# Fitting a nanobody to UPF0235 protein RF_1332

A tyrosine on a helix near the C-terminus is the landmark of this site on the target, UPF0235 protein RF_1332. It has an aspartate beside it and a leucine one turn along, so a binder meets aromatic, charged and aliphatic surface within a short span.

Target sequence: MNKFYNYNSSSHQVLLNLKVKPNSKQNLISDFVIINNIPYLKLSIKATPEQGKANEEIINYLAKEWKLSRKDIEIIKGHTNSLKTILIKNIDEDYLNLIINSYIK

Starting nanobody: ELQLVESGGGLVQAGGSLTVSCAASGRTSSIVGMAWSRQAPGKERELVAGILLDGRTYYADTVKGRFTISRDNAKNTLYLQMNSLKPEDTAMYYCAAYAESRYSTLNVKRYWGQGTQVTVSG

Predicted structure:
Amino acid sequence: MNKFYNYNSSSHQVLLNLKVKPNSKQNLISDFVIINNIPYLKLSIKATPEQGKANEEIINYLAKEWKLSRKDIEIIKGHTNSLKTILIKNIDEDYLNLIINSYIK
Amino acid sequence: ELQLVESGGGLVQAGGSLTVSCAASGRTSSIVGMAWSRQAPGKERELVAGILLDGRTYYADTVKGRFTISRDNAKNTLYLQMNSLKPEDTAMYYCAAYAESRYSTLNVKRYWGQGTQVTVSG
């Protein structure tokens, strides 16, 4: 099930694409959407998009939801864009696969 | 620190049913997810079914509708109920647990059991 993310097994790191909707009523991970043949995990975030508040809340929410350290999650593309790429470090691939597949309905 | 012991494997006729179990002991309060994987001869280990701490589940397409994963949190025991078994389900079935790390660079460490053999004849 590698089509939803790009995992590097030698470094235990993954690149994951997100489509973020800020100013939402709740923080929620839903499912994937395909945009230009690229899968994005949809994420609603309560925080406003300004001054990096949504980006900080994304990291905090994913860390809590997936039992990861905030230090291991970084937005590497799309800091001011609804389409973002995150890098997650120090994650077991099988655990990641279980998490991601739980969102595929 | 976390130990997993599978049981319940065996020989079963095609179309039959079997439940395999996985008892977890040790640092079980740190478990954030559990899963069953299987490895048939000459094939790579594949994820069959999983269950997260919040109860979300995953099933591989090849087993959907036939297999049910469940966990008894009080007993720290994971189950896989396998119905309508096929010869293609023949494999060594491994329990995995994912626990918050204490002494690893990884956020979550994976633990494996020894495996239990399921053989489907006919």

All structures and effects on binding here are computed rather than measured, so they may be mistaken. Numbering runs sequentially along each chain and follows no antibody scheme.

That tyrosine is target Tyr95, and the starting nanobody meets it with CDR1 and CDR3. CDR2 lies farther along the helix, while CDR3 also reaches the target loops around Leu68 and Asn90. Every mutation is in the binder, and each variant is built on and compared with the running best, initially the starting design.

## 1. Val32→Trp

Val32 in CDR1 rests against target Lys67 and Tyr95. Replacing it with tryptophan gives a predicted loss. Trp32 keeps Lys67 but gives up Tyr95, and binder Leu52 loses touch with target Ile99. The indole is probably too bulky for the space valine fills.

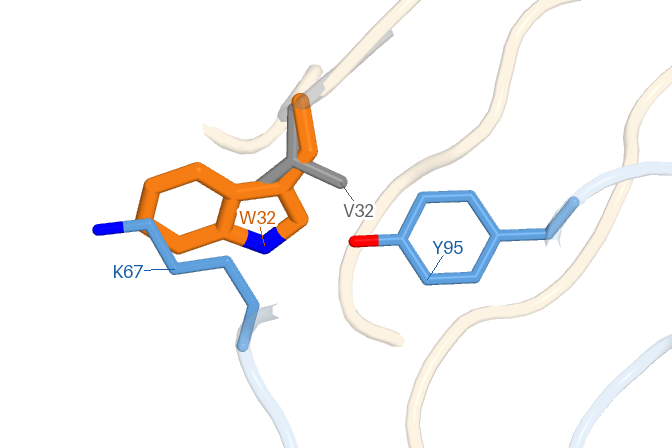
Val32→Trp, with the old side chain in gray, the new one in orange, and target Lys67 and Tyr95 in blue. Throughout, dashed lines are the polar contacts of just the one model drawn; only those that persist from model to model count as bonds in the text.

## 2. Tyr98→Leu

The binder's Tyr98, in CDR3, lies across target Asp94, Tyr95 and Leu98. With leucine here, predicted affinity is lower. Only the Tyr95 contact survives, which suggests that a branched hydrophobic side chain cannot cover this helix face as a flat ring does.

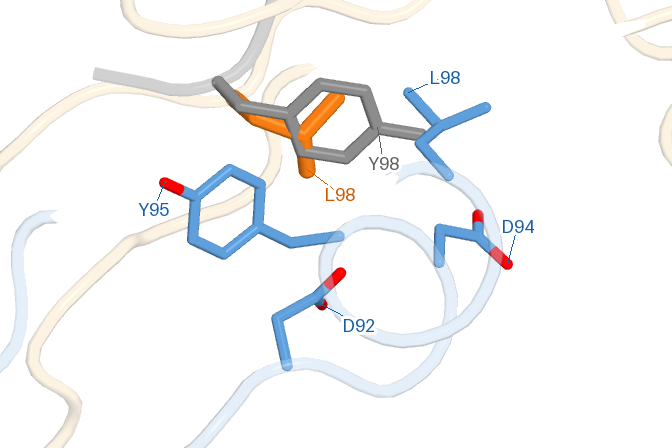
Tyr98→Leu beside target Asp92, Asp94, Tyr95 and Leu98.

## 3. Glu100→Trp

Glu100 in CDR3 only grazes target Lys67. Tryptophan leaves predicted affinity about where it was, so the mutation is not kept. The new ring does settle against target Lys67 and Leu68, but that packing may simply offset the loss of a negative charge near the lysine.

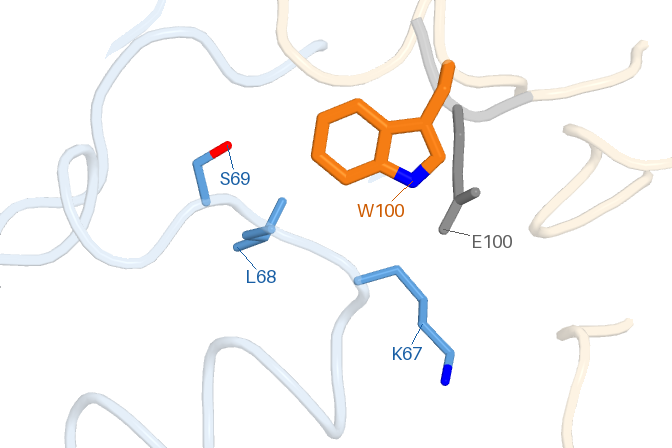
Glu100→Trp with target Lys67, Leu68 and Ser69.

## 4. Tyr98→Ala

Alanine removes the CDR3 ring that spans target Asp94, Tyr95 and Leu98. The result is a predicted loss. Like leucine, the small side chain reaches only Tyr95, strengthening the inference that this position needs a broad surface.

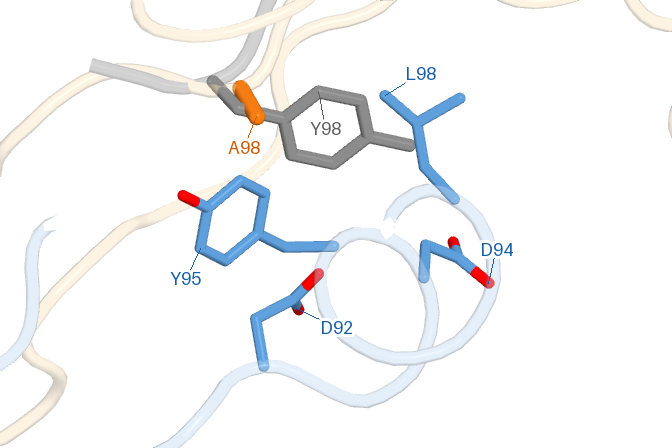
Tyr98→Ala beside target Asp92, Asp94, Tyr95 and Leu98.

## 5. Gly50→Tyr/Arg56→Asn/Tyr58→Leu/Asn107→Tyr

In CDR2, Gly50 skims target Leu98, Arg56 packs against and hydrogen bonds to target Ser102 and Tyr103, and Tyr58 leans on target Asn101. Asn107 in CDR3 touches target Leu68 and hydrogen bonds to Ser69, Asp72 and the backbone of Lys89 and Asn90.

Predicted affinity is far lower, and the variant has no reliable modelled placement. Disrupting both polar patches is a plausible cause, though no single mutation can be blamed.

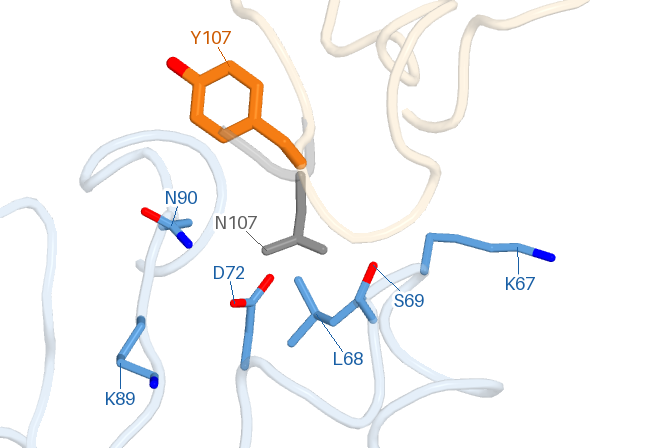
Asn107→Tyr, with the variant laid onto the earlier design's pose, near target Leu68, Ser69, Asp72 and Asn90.

## 6. Val32→Lys/Arg56→Leu/Glu100→Tyr/Thr105→Gln

Binder Val32 contacts target Lys67 and Tyr95, and Arg56 bonds to target Ser102 and Tyr103. In CDR3, Glu100 and Thr105 lightly brush target Lys67 and Asn90, respectively.

Together the mutations bring a large predicted loss, with a complex too uncertain to read contacts from. A new lysine near target Lys67 could be repelled, and leucine cannot supply arginine's hydrogen bonds, but neither effect is isolated.

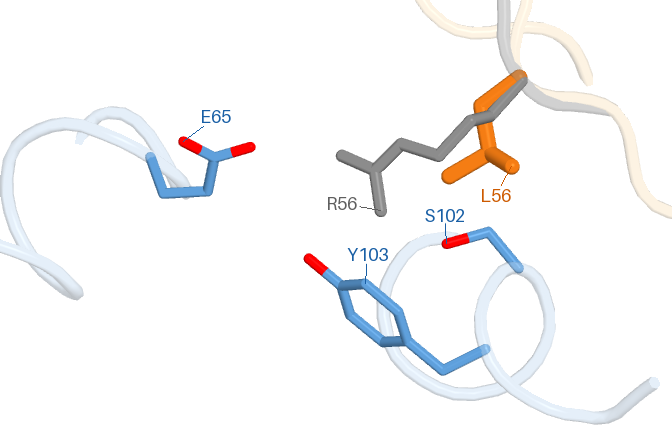
Arg56→Leu, with the variant superimposed on the earlier design's pose, near target Glu65, Ser102 and Tyr103.

## 7. Leu52→Ala

Leu52 in CDR2 sits against the target's hydrophobic Leu98 and Ile99. Trimming it to alanine lowers predicted affinity. Ala52 scarcely reaches Leu98 and misses Ile99, so in this background the lost packing apparently goes uncompensated.

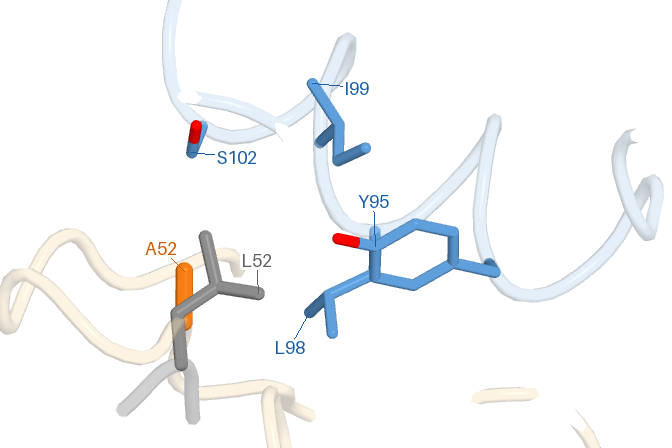
Leu52→Ala with target Tyr95, Leu98, Ile99 and Ser102.

## 8. Val108→Leu

Val108 in CDR3 presses on target Tyr95, and leucine adds just one carbon. This variant comes out as a predicted loss. Leu108 still touches Tyr95, so the contacts do not explain the result. Valine's compact shape may suit the loop better.

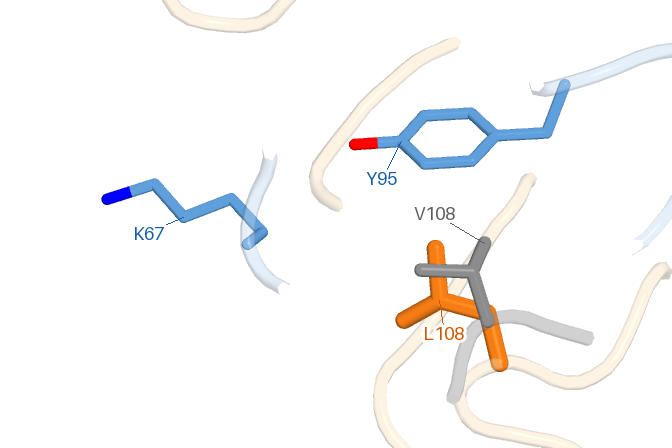
Val108→Leu next to target Lys67 and Tyr95.

## 9. Thr57→Ala

Thr57 in CDR2 makes only glancing contact with target Ser102. Predicted affinity is essentially unchanged with alanine, and threonine stays. Ala57 has no consistent partner on the target, as one might expect at the edge of an interface.

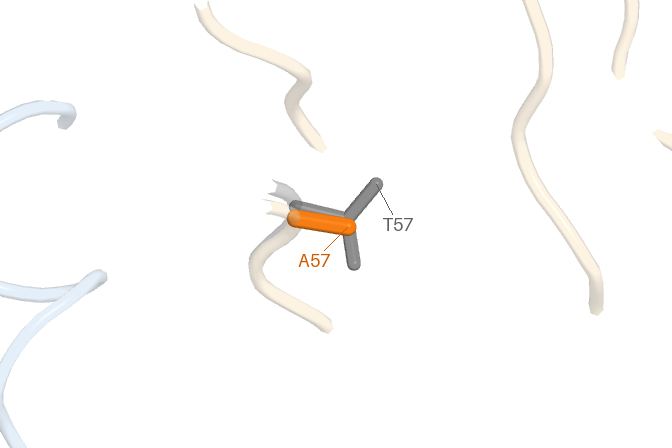
Thr57→Ala, with no target residue close enough to be drawn.

## 10. Asn107→Glu

Binder Asn107 lies against target Leu68 while hydrogen bonding to Ser69, Asp72, Lys89 and Asn90. Glutamate produces a predicted loss. Those interactions give way to a faint touch on target Lys67, and neighbouring binder Leu106 comes off target His12 and Asn90. Glutamate is longer, lacks the amide's hydrogen bond donor and brings negative charge toward Asp72, any of which could dislodge the loop.

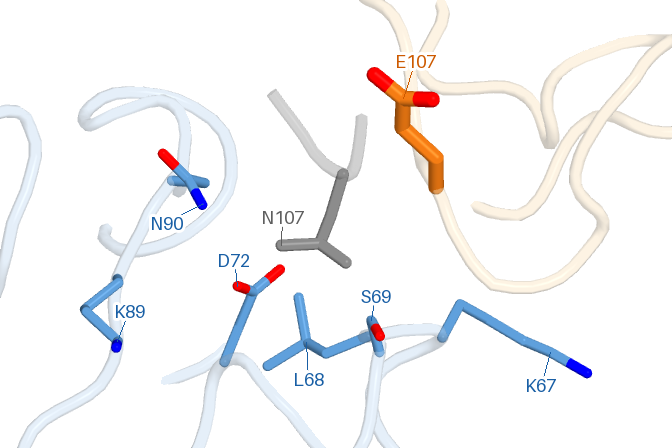
Asn107→Glu among target Lys67, Leu68, Ser69, Asp72, Lys89 and Asn90.

## 11. Ile51→Phe/Leu52→Trp/Tyr58→His/Tyr98→Thr

Along the helix, CDR2's Ile51 grazes target Leu98, Leu52 meets target Leu98 and Ile99, and Tyr58 meets target Asn101. Binder Tyr98 covers target Asp94, Tyr95 and Leu98.

The predicted loss is large, and no trustworthy binding geometry emerges. Crowding CDR2 while removing the CDR3 ring may spoil the fit to the helix, although the individual contributions are unknown.

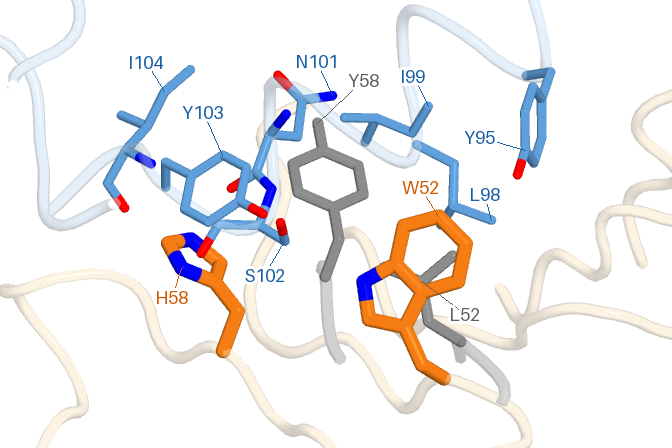
Leu52→Trp/Tyr58→His near target Tyr95, Leu98, Ile99, Asn101 and Ser102.

## 12. Asp54→Tyr/Thr57→Ile/Tyr58→Glu/Asn107→Ile

Asp54 in CDR2 sits near the like charge of target Glu65. Binder Thr57 brushes target Ser102, Tyr58 rests on target Asn101, and Asn107 bonds into the target loops around Ser69 and Asn90.

Predicted affinity falls sharply, and the nanobody cannot be placed with confidence. Any relief of charge repulsion seems to be outweighed, perhaps by putting nonpolar isoleucine into a polar niche, though the mutations cannot be separated.

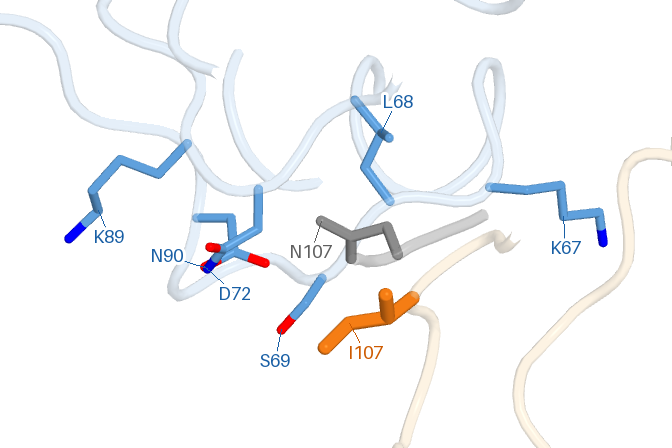
Asn107→Ile among target Lys67, Leu68, Ser69, Asp72, Lys89 and Asn90.

## 13. Leu106→Phe

Leu106 in CDR3 nestles against target His12 and Asn90. Phenylalanine gives a predicted gain, and this variant becomes the running best.

Phe106 keeps those partners and adds target Ile91. Nearby, binder Val108 now touches target Lys67, and binder Asn107 trades its hydrogen bonds with Ser69 and Asp72 for bonding to the Lys67 backbone. The broader ring likely covers this patch well enough to repay the lost polar contacts.

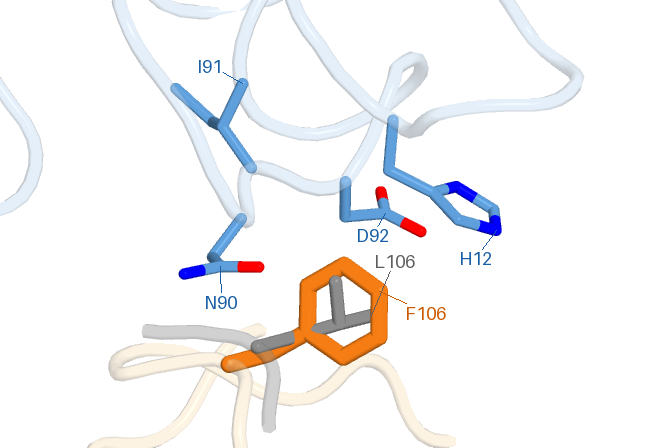
Leu106→Phe with target His12, Asn90, Ile91 and Asp92.

## 14. Tyr98→Phe

With Phe106 in place, this mutation removes only the hydroxyl from the binder ring lying over target Asp94, Tyr95 and Leu98. Predicted affinity is higher, so Phe98 joins the running best.

The ring keeps the same partners, and binder Phe106 extends to target Asp92. Set beside the leucine and alanine variants, this suggests that the ring is the useful part of tyrosine. The hydroxyl may cost more to strip of water than it returns.

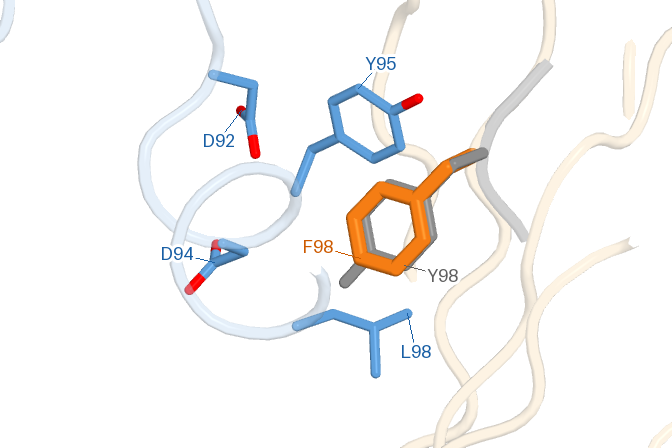
Tyr98→Phe beside target Asp92, Asp94, Tyr95 and Leu98.

## 15. Gly33→Ala

Gly33 in CDR1 has no persistent contact with the target. Adding a methyl group makes no appreciable difference to predicted affinity, and glycine is retained. Ala33 just reaches target Leu98, probably too lightly to matter.

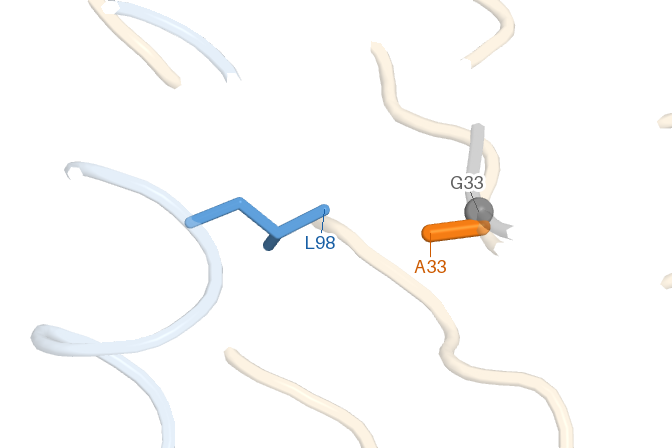
Gly33→Ala near target Leu98.

## 16. Leu52→Ala/Thr57→Ile/Tyr103→Ser/Asn107→Ser

In the running best, binder Leu52 touches target Leu98, and Asn107 rests on target Leu68 with no steady hydrogen bonds remaining. Thr57 and the binder's own Tyr103, in CDR3, have no regular target partner. The combination is a predicted gain, and the whole set is carried forward.

Ser107 keeps Leu68 and hydrogen bonds to the backbone of target Ser69, while binder Glu100 settles against target Lys67. Ala52 only skims target Leu98 and Ser102, and Ile57 and Ser103 make no lasting contact. A short hydroxyl side chain may suit the niche beside Phe106, but no variant isolates it. Leu52→Ala was a predicted loss alone, so its cost is presumably either outweighed or smaller here.

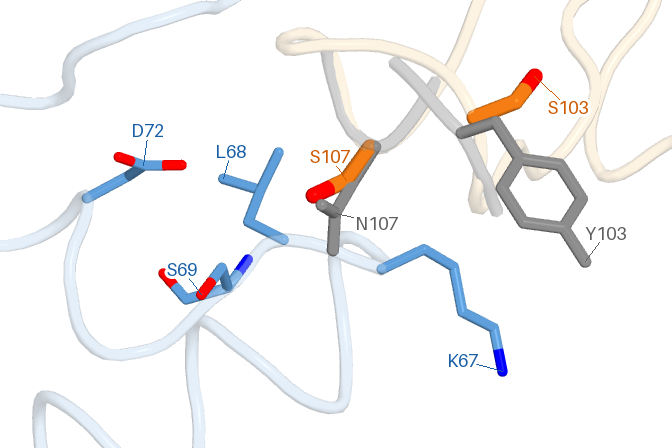
Asn107→Ser/Tyr103→Ser with target Lys67, Leu68, Ser69 and Asp72.

## 17. Ala52→Leu/Ile57→Thr/Phe98→Tyr/Ser107→Glu

Binder Ala52 grazes target Leu98 and Ser102, Ile57 has no steady partner, and Phe98 covers target Asp94, Tyr95 and Leu98. Ser107 engages target Leu68 and the Ser69 backbone. Predicted affinity is much lower for this variant, and the running best stands.

The nanobody shifts on the target. Leu52 regains target Leu98 and Ile99, but Tyr98 loses target Leu98, and neither Thr57 nor Glu107 holds a contact. Binder Phe106 exchanges target His12 for Ser69, while Glu100 and Thr105 leave target Lys67 and Asn90. Glu107 and the restored tyrosine are likely contributors, since each fared worse in a single-mutation comparison.

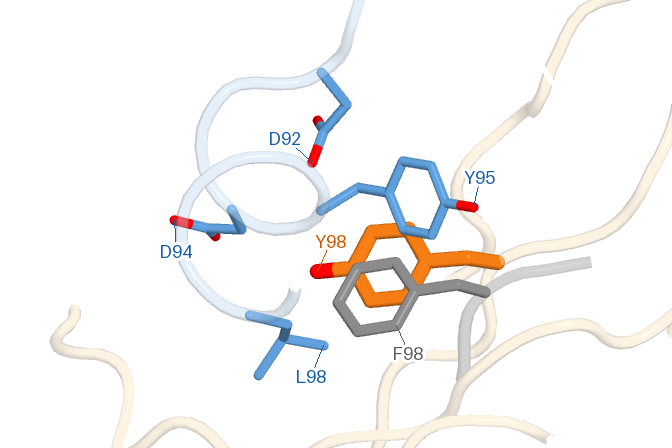
Phe98→Tyr beside target Asp92, Asp94, Tyr95 and Leu98.

## The resulting design

Variant 16 is the overall best, with a confidently modelled interface and a large predicted gain over the start. It carries Leu52→Ala/Thr57→Ile/Tyr98→Phe/Tyr103→Ser/Leu106→Phe/Asn107→Ser.

Final sequence: ELQLVESGGGLVQAGGSLTVSCAASGRTSSIVGMAWSRQAPGKERELVAGIALDGRIYYADTVKGRFTISRDNAKNTLYLQMNSLKPEDTAMYYCAAFAESRSSTFSVKRYWGQGTQVTVSG

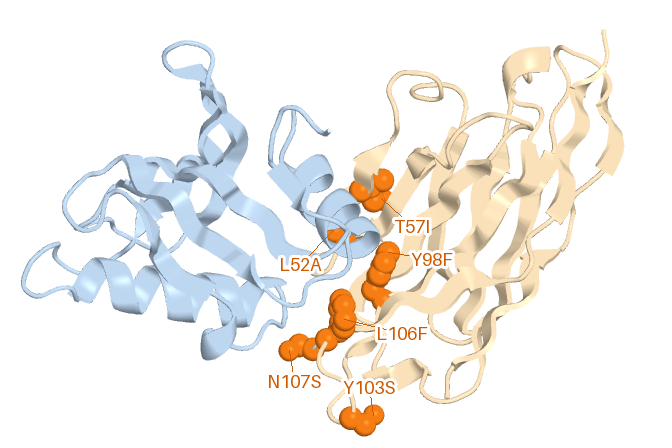
The final complex, with the target in pale blue, the binder in pale orange and side chains that differ from the start as orange spheres.

## What this target wants from a binder

The predictions favor an interface carried largely by CDR3, with phenylalanine at binder positions 98 and 106. The first ring covers the target helix at Asp94, Tyr95 and Leu98, and the second covers target His12 and Asn90 through Asp92. Around target Tyr95, compact valines at binder positions 32 and 108 are preferred to the larger residues tried. At position 107, the predictions favor a small, neutral side chain that can hydrogen bond to the target backbone.

The final model also has binder Arg56 on target Ser102 and Tyr103, Tyr58 on target Asn101, and Arg110 in salt bridges with target Asp92 and Asp94. These look worth keeping, although none is mutated alone.

The predictions argue against removing the ring at binder position 98, adding bulk at 32 or 108, or shortening Leu52 in isolation. They also disfavor glutamate at 107, where the target offers backbone groups and an acidic side chain that seem better matched by a small hydrogen bond donor.